# Mutating a minibinder against an ester cyclase

Our starting design is a 66-residue minibinder that sits with its first and third helices against the target, an ester cyclase from the Terrabacteria group.

The binder starts as: DSLRTLVLMMAMFAGILGIDSPEHKALVKEFMNTPLSDTAKRKEVAEKVKVVFLRELEKYLKALNQ

The target is: MSTTDENKTVARTFYEAYNGGDLEGAFDTYISQDLVNHTNGGAMNRELWMQSDLAAKVAMPDQTMSILSQAADGDTVFTHWVLQGTHTSGEFFGIPASGRATRLEAVAVDIVRDGQIVEHNAVGDFSAFMAQLTGQ

Predicted structure:
């Protein structure tokens, strides 16, 4: 297995863990403590990333992660994924649960070193997600 | 701290979407400058942040759809 194949597996295994019951454990295993998160110009650090996705799992207990495809070049891995679920529990972004379905499609861009993601970015249809969440 | 996480999530998404609201930014700053011990004020400011964020988000989404 090439180093590129190993890096793709690291990223795939991390995103597949969104379907399991221990996302915190997946962050501990696959996301570097020194992570640089490039999303929004670096405003989203490792802790905020984890806490926001944990909050989403609480709000959307039926949420599923689907990996549509991957590509890699050296240490860089591109993972094309879909998160979809139904907002049935509590508040999310201060919005009470309404039973609305949500679908966020994105590409994660990850730098992988020594079995961990050390740099992360994501590009996706975040405006469509917010429109679905708010019913607009 | 759930209020802090909420406020920061809203600020982050405003940035991702390109929503430029001086009112929202000022309220986020006020929240971050409110002492942890002043629980009532933290709730009051966080509620204002939420109201403004959702209003600005609605304006943004409507502009996308005409």
């Amino acid at each position: 297995m090439s180093t590129t194949d190993e890096n793709k597996t690291v990223a795939r295994t991390f995103y597949e863990a969104y379907n399991g019951g221990d996302l915190e454990g997946a962050f501990d295993t696959y996301i570097s403590q020194d992570l640089v998160n490039h999303t929004n110009g670096g405003a989203m650090n490792r802790e905020l990333w984890m806490q926001s996705d944990l909050a989403a799992k609480v709000a959307m207990p039926d949420q599923t992660m689907s990996i549509l495809s991957q590509a890699a070049d050296g240490d860089t891995v591109f993972t094309h994924w879909v998160l979809q679920g139904t907002h049935t529990s509590g508040e999310f972004f201060g919005i009470p649960a309404s039973g609305r379905a949500t679908r966020l499609e994105a590409v994660a861009v990850d730098i992988v070193r020594d079995g961990q993601i050390v740099e992360h970015n994501a590009v996706g249809d975040f405006s469509a997600f917010m429109a679905q969440l708010t019913g607009q | 701290d759930s209020l802090r996480t909420l406020v920061l999530m809203m600020a982050m998404f405003a940035g991702i979407l390109g929503i430029d609201s001086p009112e929202h930014k000022a309220l986020v700053k006020e929240f971050m400058n409110t002492p942890l011990s002043d629980t009532a004020k933290r709730k009051e400011v966080a509620e204002k942040v939420k109201v403004v964020f959702l209003r600005e988000l609605e304006k943004y989404l409507k502009a996308l759809n005409q």

Everything I say about structure and binding comes from computation rather than measurement.

Along binder helix 1, L6, M9 and F13 gather around target F93, a loop residue, while F13, I16 and L17 meet target F126, on a helix. Binder L8 rests on target L48, and binder M12 lies by the target loop carrying N40 and M44. From helix 3, binder K50, F53 and L54 cover target F93 to I95, and binder L57 and L61 follow the target's last helix.

The best design so far is our reference. Each variant is made from it and compared with it.

## I16N

Under I16N, the predicted affinity of this binder moves sharply downward. In the reference, this helix 1 isoleucine nestles against target T39, N40 and F126, whereas the variant cannot be placed reliably. Asparagine is similar in size but polar, so I suspect it makes a poor partner for the phenylalanine ring.

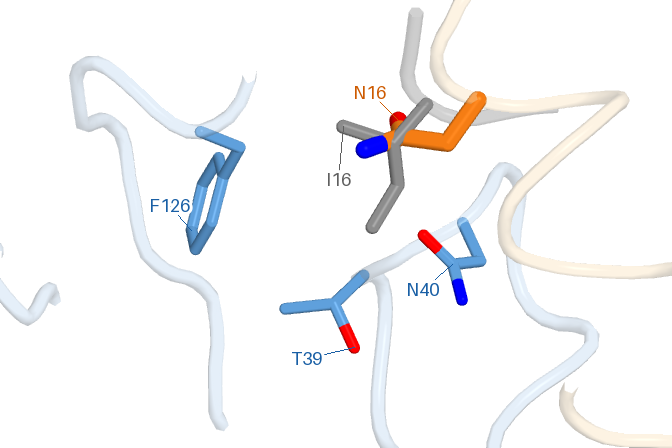
I16N, with the old side chain in gray, the new one in orange, and target T39, N40 and F126 in blue. These views use one predicted model apiece and draw its polar contacts as dashes; a bond that most other predictions lack is treated as absent in the text.

## K50Y

Our model suggests that K50Y greatly hinders recognition of the target. The lysine, on helix 3, lies against target G94; with tyrosine, the binder's position becomes uncertain. A flexible chain can drape over a loop, and a rigid ring may be unable to follow it.

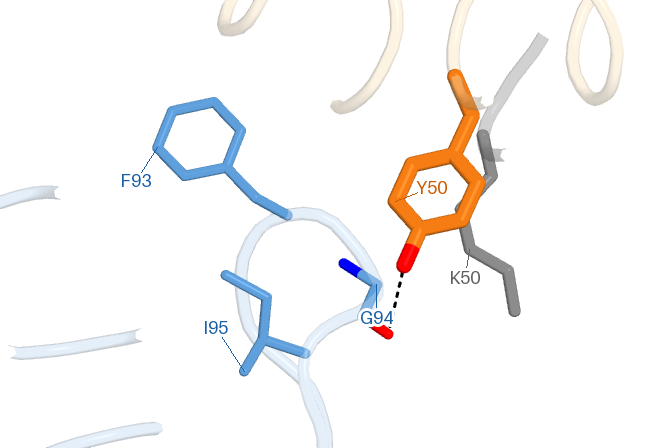
K50Y beside target F93, G94 and I95.

## L17F

If I had to sum up the prediction for L17F in a word, it'd be worse. This helix 1 leucine touches target F126 and S127, and the variant has no dependable placement. Both side chains are hydrophobic, which points to size or shape as the trouble.

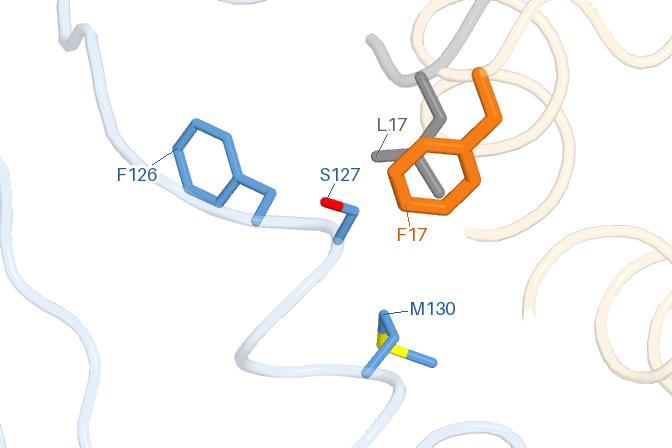
L17F with target F126, S127 and M130.

## M12R

Under M12R, computed affinity falls steeply. The methionine leans on target M44 and makes a backbone hydrogen bond with target N40. Arginine yields no trustworthy complex, perhaps because its long, charged side chain is hard to accommodate against this loop.

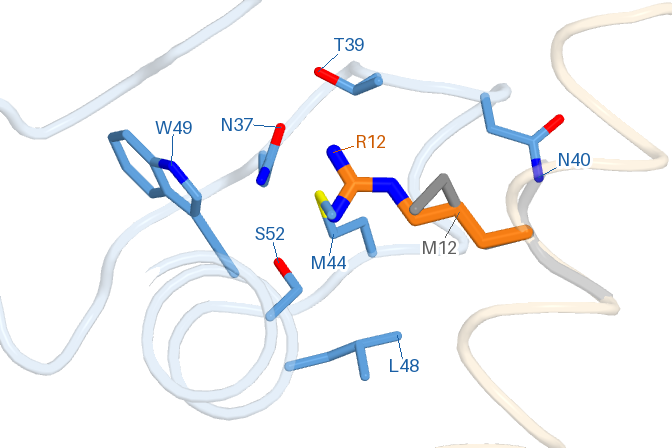
M12R laid onto the reference pose, with nearby target residues including N40, M44, L48 and W49.

## F53R

Our model suggests that F53R severely hinders recognition. From helix 3, the phenylalanine reaches target F93 and M130, both nonpolar. The variant's placement is unresolved, but putting a charge between such neighbors would plausibly cost it water and offer little in return.

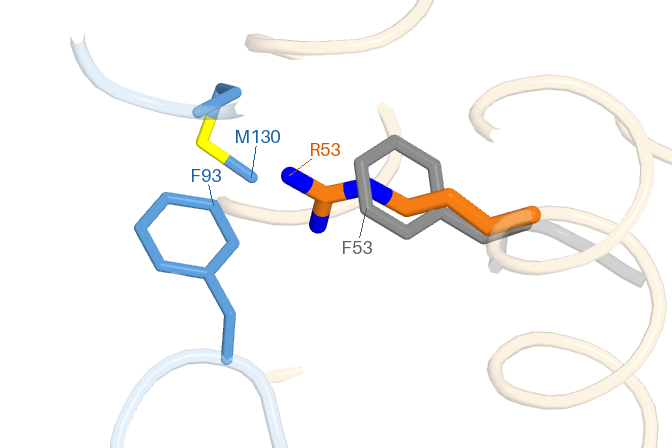
F53R overlaid on the reference pose, beside target F93 and M130.

## F53K

In a word, the forecast for F53K is worse. The drop is smaller than with arginine, though again we get no reliable complex, so contacts cannot explain the difference. Both results suggest that target F93 and M130 prefer a hydrophobic partner to a positive charge.

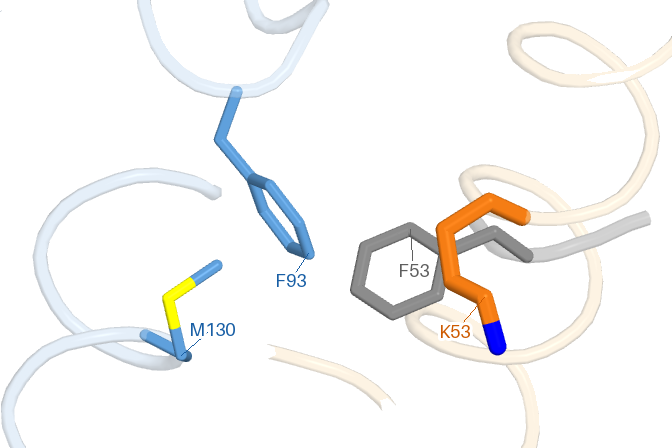
F53K next to target F93 and M130.

## G15R

With G15R, expected affinity moves downward. This helix 1 glycine only grazes target N40, yet arginine leaves the binding arrangement in doubt. There may be little room for a side chain here. Our reference is still the starting design.

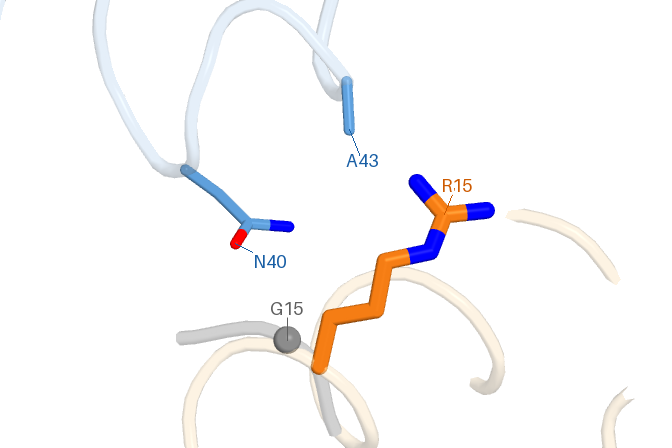
G15R near target N40 and A43.

## M12N

Our model suggests that M12N greatly enhances recognition of the target. Asparagine keeps methionine's contact with target M44 and the backbone hydrogen bond with target N40, and it adds a further hydrogen bond to N40. Elsewhere, binder I16 loses touch with target T39, and binder L61 with target S127.

A short, neutral amide can both donate and accept hydrogen bonds, and I infer that its fit to this loop outweighs those losses. This variant becomes the reference.

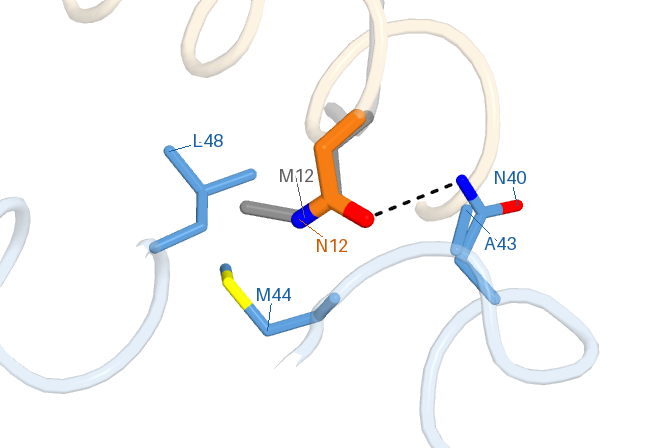
M12N among target N40, A43, M44 and L48.

## N12S

My summary of the prediction for N12S is worse, and by a long way. Serine retains the backbone hydrogen bond with target N40 but gives up asparagine's additional bond and its contact with target M44. Binder I16 and L61 regain target T39 and S127, respectively, without rescuing the result. Serine is polar too, but probably too short.

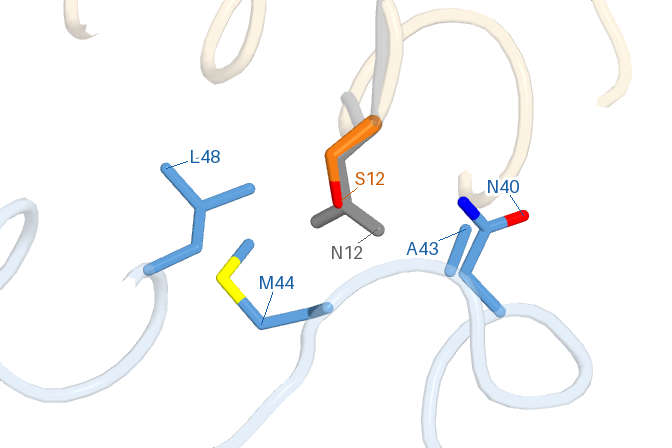
N12S with target N40, A43, M44 and L48.

## L54V/E58L

Under L54V/E58L, modelled affinity drops a great deal. Both mutations are on helix 3. At binder position 54, leucine touches target I95, while the shorter valine meets target G94 instead. At position 58, glutamate scarcely reaches target Q136, while leucine settles against target T134 and Q136.

Losing a hydrophobic pairing with the target's isoleucine may cost more than the new contacts repay, but we cannot separate the mutations' effects.

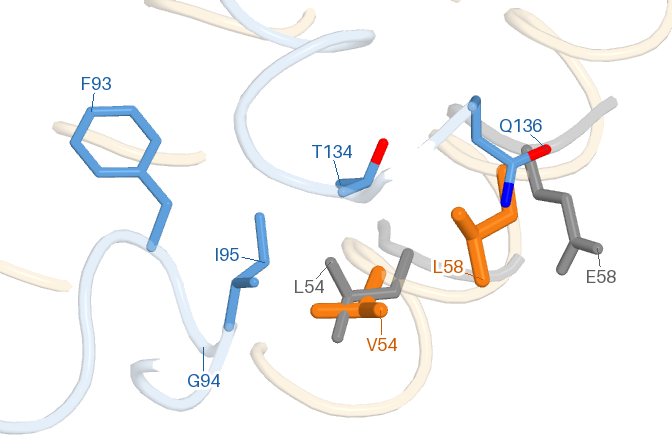
L54V/E58L alongside target F93, G94, I95, T134 and Q136.

## L57F

Our model suggests that L57F strongly hinders recognition. The leucine, on helix 3, rests against target M130, and with phenylalanine no convincing complex emerges. Methionine often gets along well with aromatic rings, so my guess is that the problem is bulk.

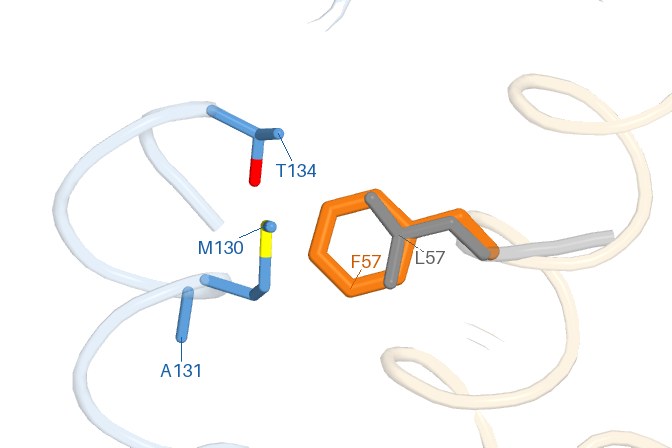
L57F superimposed on the reference pose, with target M130, A131 and T134.

## K50F

If I had to sum up the computed result for K50F, it'd be much worse. Lysine's contact with target G94 gives way to an uncertain placement, as it does with tyrosine. Since phenylalanine has no hydroxyl, the likelier culprits are the ring itself and the loss of positive charge.

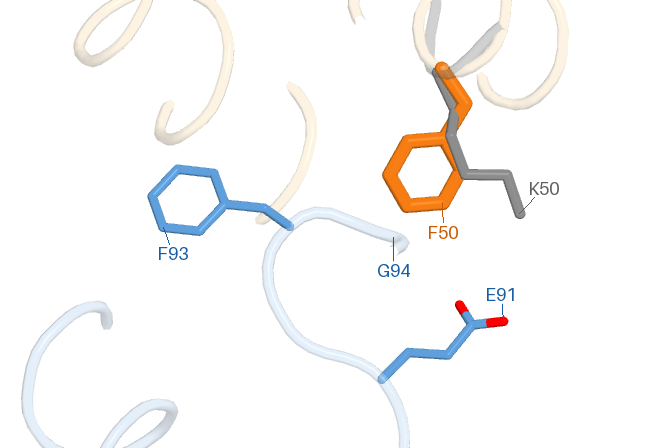
K50F laid onto the reference pose, near target E91, F93 and G94.

## F13M

Under F13M, the predicted affinity of this binder moves upward. From helix 1, methionine touches the same target residues as phenylalanine: F93, F126 and M130. Next door, binder N12 now also fits snugly against target N40.

A flexible hydrophobic chain may adapt to this cluster more easily than a ring, letting the helix settle. The reference now carries M12N/F13M.

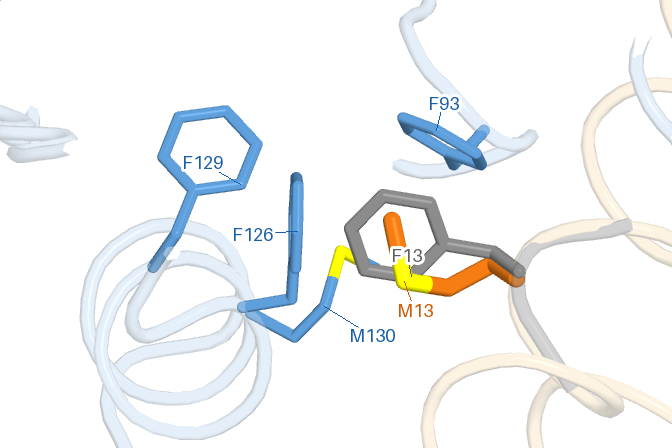
F13M among target F93, F126, F129 and M130.

## N12S in the F13M background

Our model suggests that N12S greatly hinders recognition here as well. The reference asparagine hydrogen-bonds to target N40 and lies close against both it and target M44; this time the serine variant cannot even be positioned with confidence. Seeing the loss in both backgrounds strengthens the case that the amide's reach matters.

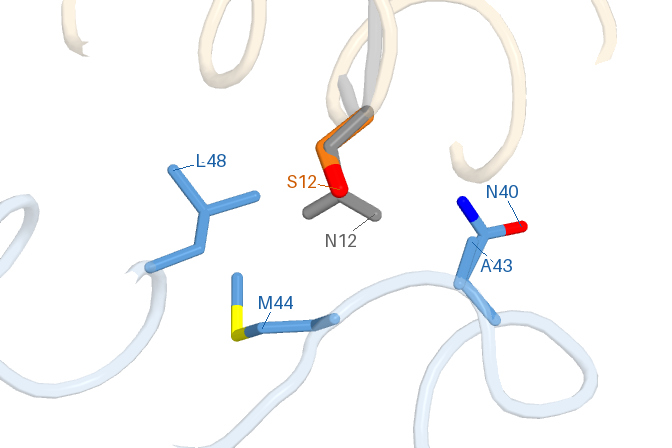
N12S overlaid on the reference pose, with target N40, A43, M44 and L48.

## G15N/L57A

The short verdict on G15N/L57A is far worse, as modelled. In the reference, binder G15 brushes target N40 and binder L57 covers target M130; the variant's arrangement is unclear. Asparagine might crowd the loop, or alanine might leave the methionine uncovered. Neither mutation is tested alone, so I cannot assign the blame.

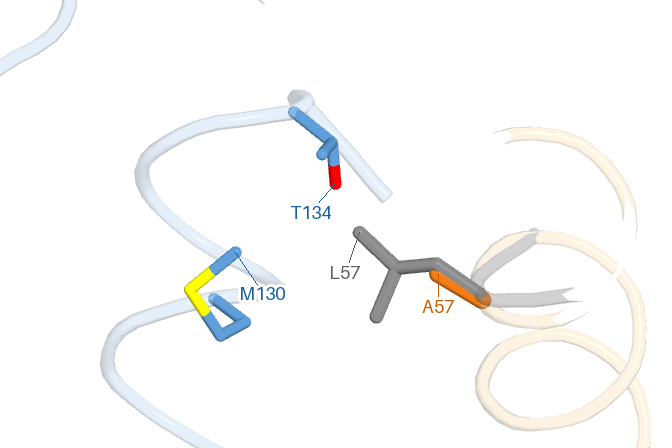
The L57A mutation, laid onto the reference pose beside target M130 and T134.

## G15Y

Under G15Y, expected affinity moves far downward. Glycine's glancing contact with target N40 is exchanged for a large ring, and the model cannot settle on a placement. As with arginine, crowding at the target loop is a reasonable interpretation.

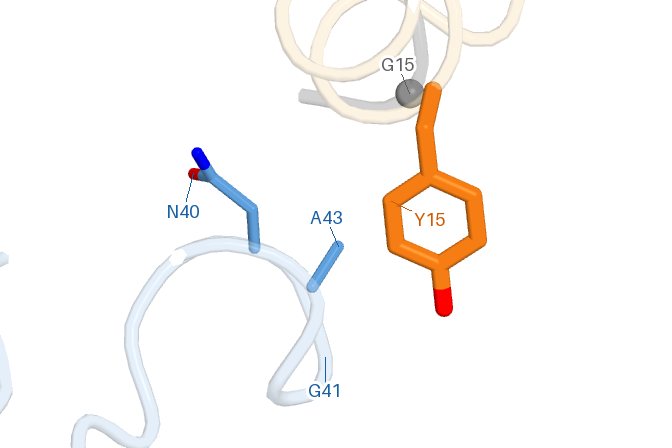
G15Y next to target N40, G41 and A43.

## G15P

Our model suggests that G15P badly hinders recognition. Again we replace the glycine skimming target N40, and again no reliable complex results. Even proline may take up too much room. It also lacks a backbone amide hydrogen and could distort helix 1.

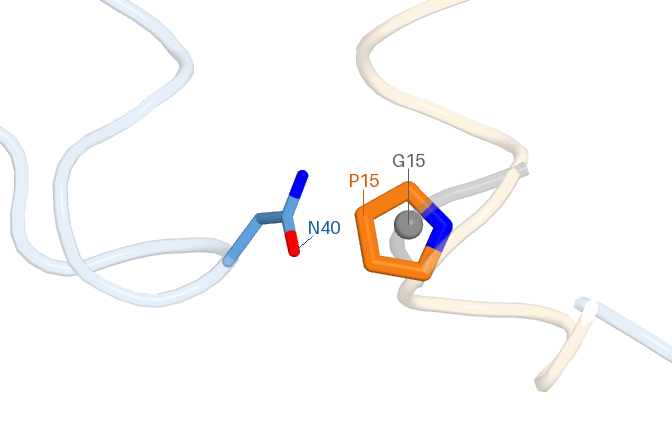
G15P superimposed on the reference pose, beside target N40.

## L6F/M10T

If I had to sum up the prediction for L6F/M10T in a word, it'd be better. Both original residues, on helix 1, touch target F93. Phenylalanine at binder position 6 keeps that contact and extends to target G94, while threonine at position 10 hardly reaches target F93. Binder N12 loses its snug fit against target N40 but keeps its hydrogen bonding.

The ring may cover the loop more fully, with threonine making room, but the credit belongs to the pair. Both mutations join the reference.

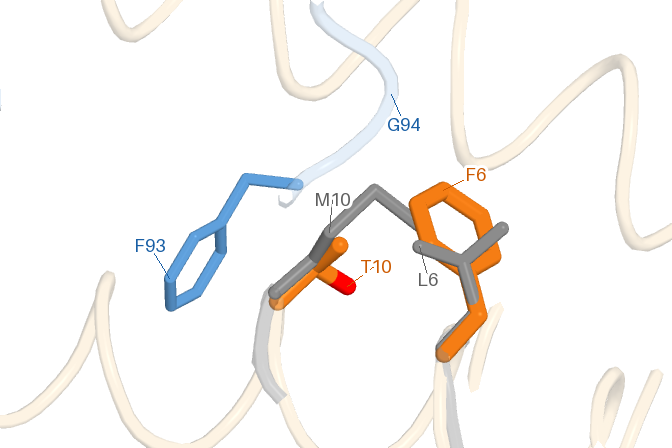
L6F/M10T with target F93 and G94.

## L6F/M10T/M12N/F13M

The best design overall carries L6F/M10T/M12N/F13M. It ranks far above the start, and its interface is predicted with confidence.

Its sequence is: DSLRTFVLMTANMAGILGIDSPEHKALVKEFMNTPLSDTAKRKEVAEKVKVVFLRELEKYLKALNQ

In this complex, binder K50 forms a salt bridge with target E91, which may help explain why aromatic replacements fare poorly, although that bridge is not seen at the start. Binder T5 meets target Q51, binder Y60 meets target S127, and binder F53 now rests on target F93 without M130.

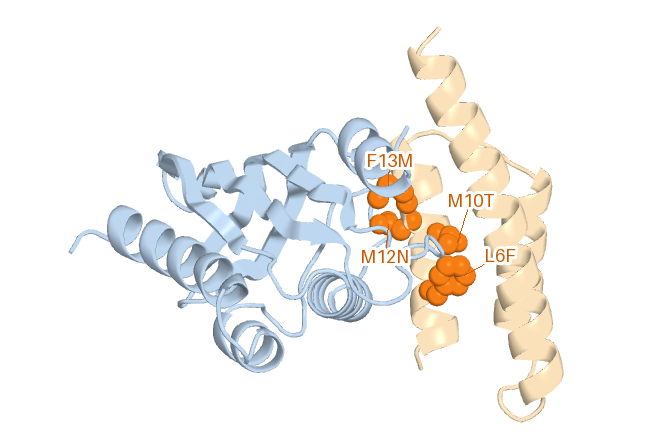
The whole final complex, with the target in pale blue, the binder in pale orange and the L6F/M10T/M12N/F13M side chains as orange spheres.

## What this target wants from a binder

So what should you take away? The predictions favor a closely fitted hydrophobic surface over target F93, I95, F126 and M130. On binder helix 1, that means methionine at 13, isoleucine at 16 and leucine at 17, along with the pairing of F6 and T10. On helix 3, it means phenylalanine at 53, leucine at 57 and probably leucine at 54. Binder L8, M9 and L61 also line the interface, though no variant tests them.

The predictions also favor specific polar partners around that surface: asparagine at binder position 12, to hydrogen-bond with target N40 while reaching M44, and lysine at binder position 50, near target E91 and G94. At binder position 15, glycine outranks every alternative tried.

They argue against a positive charge at binder position 53, a polar amide at 16, arginine or serine at 12, and aromatic rings at 15, 17, 50 or 57. Even on the hydrophobic parts of this target, predicted binding appears to depend more on a side chain's fit than on its bulk.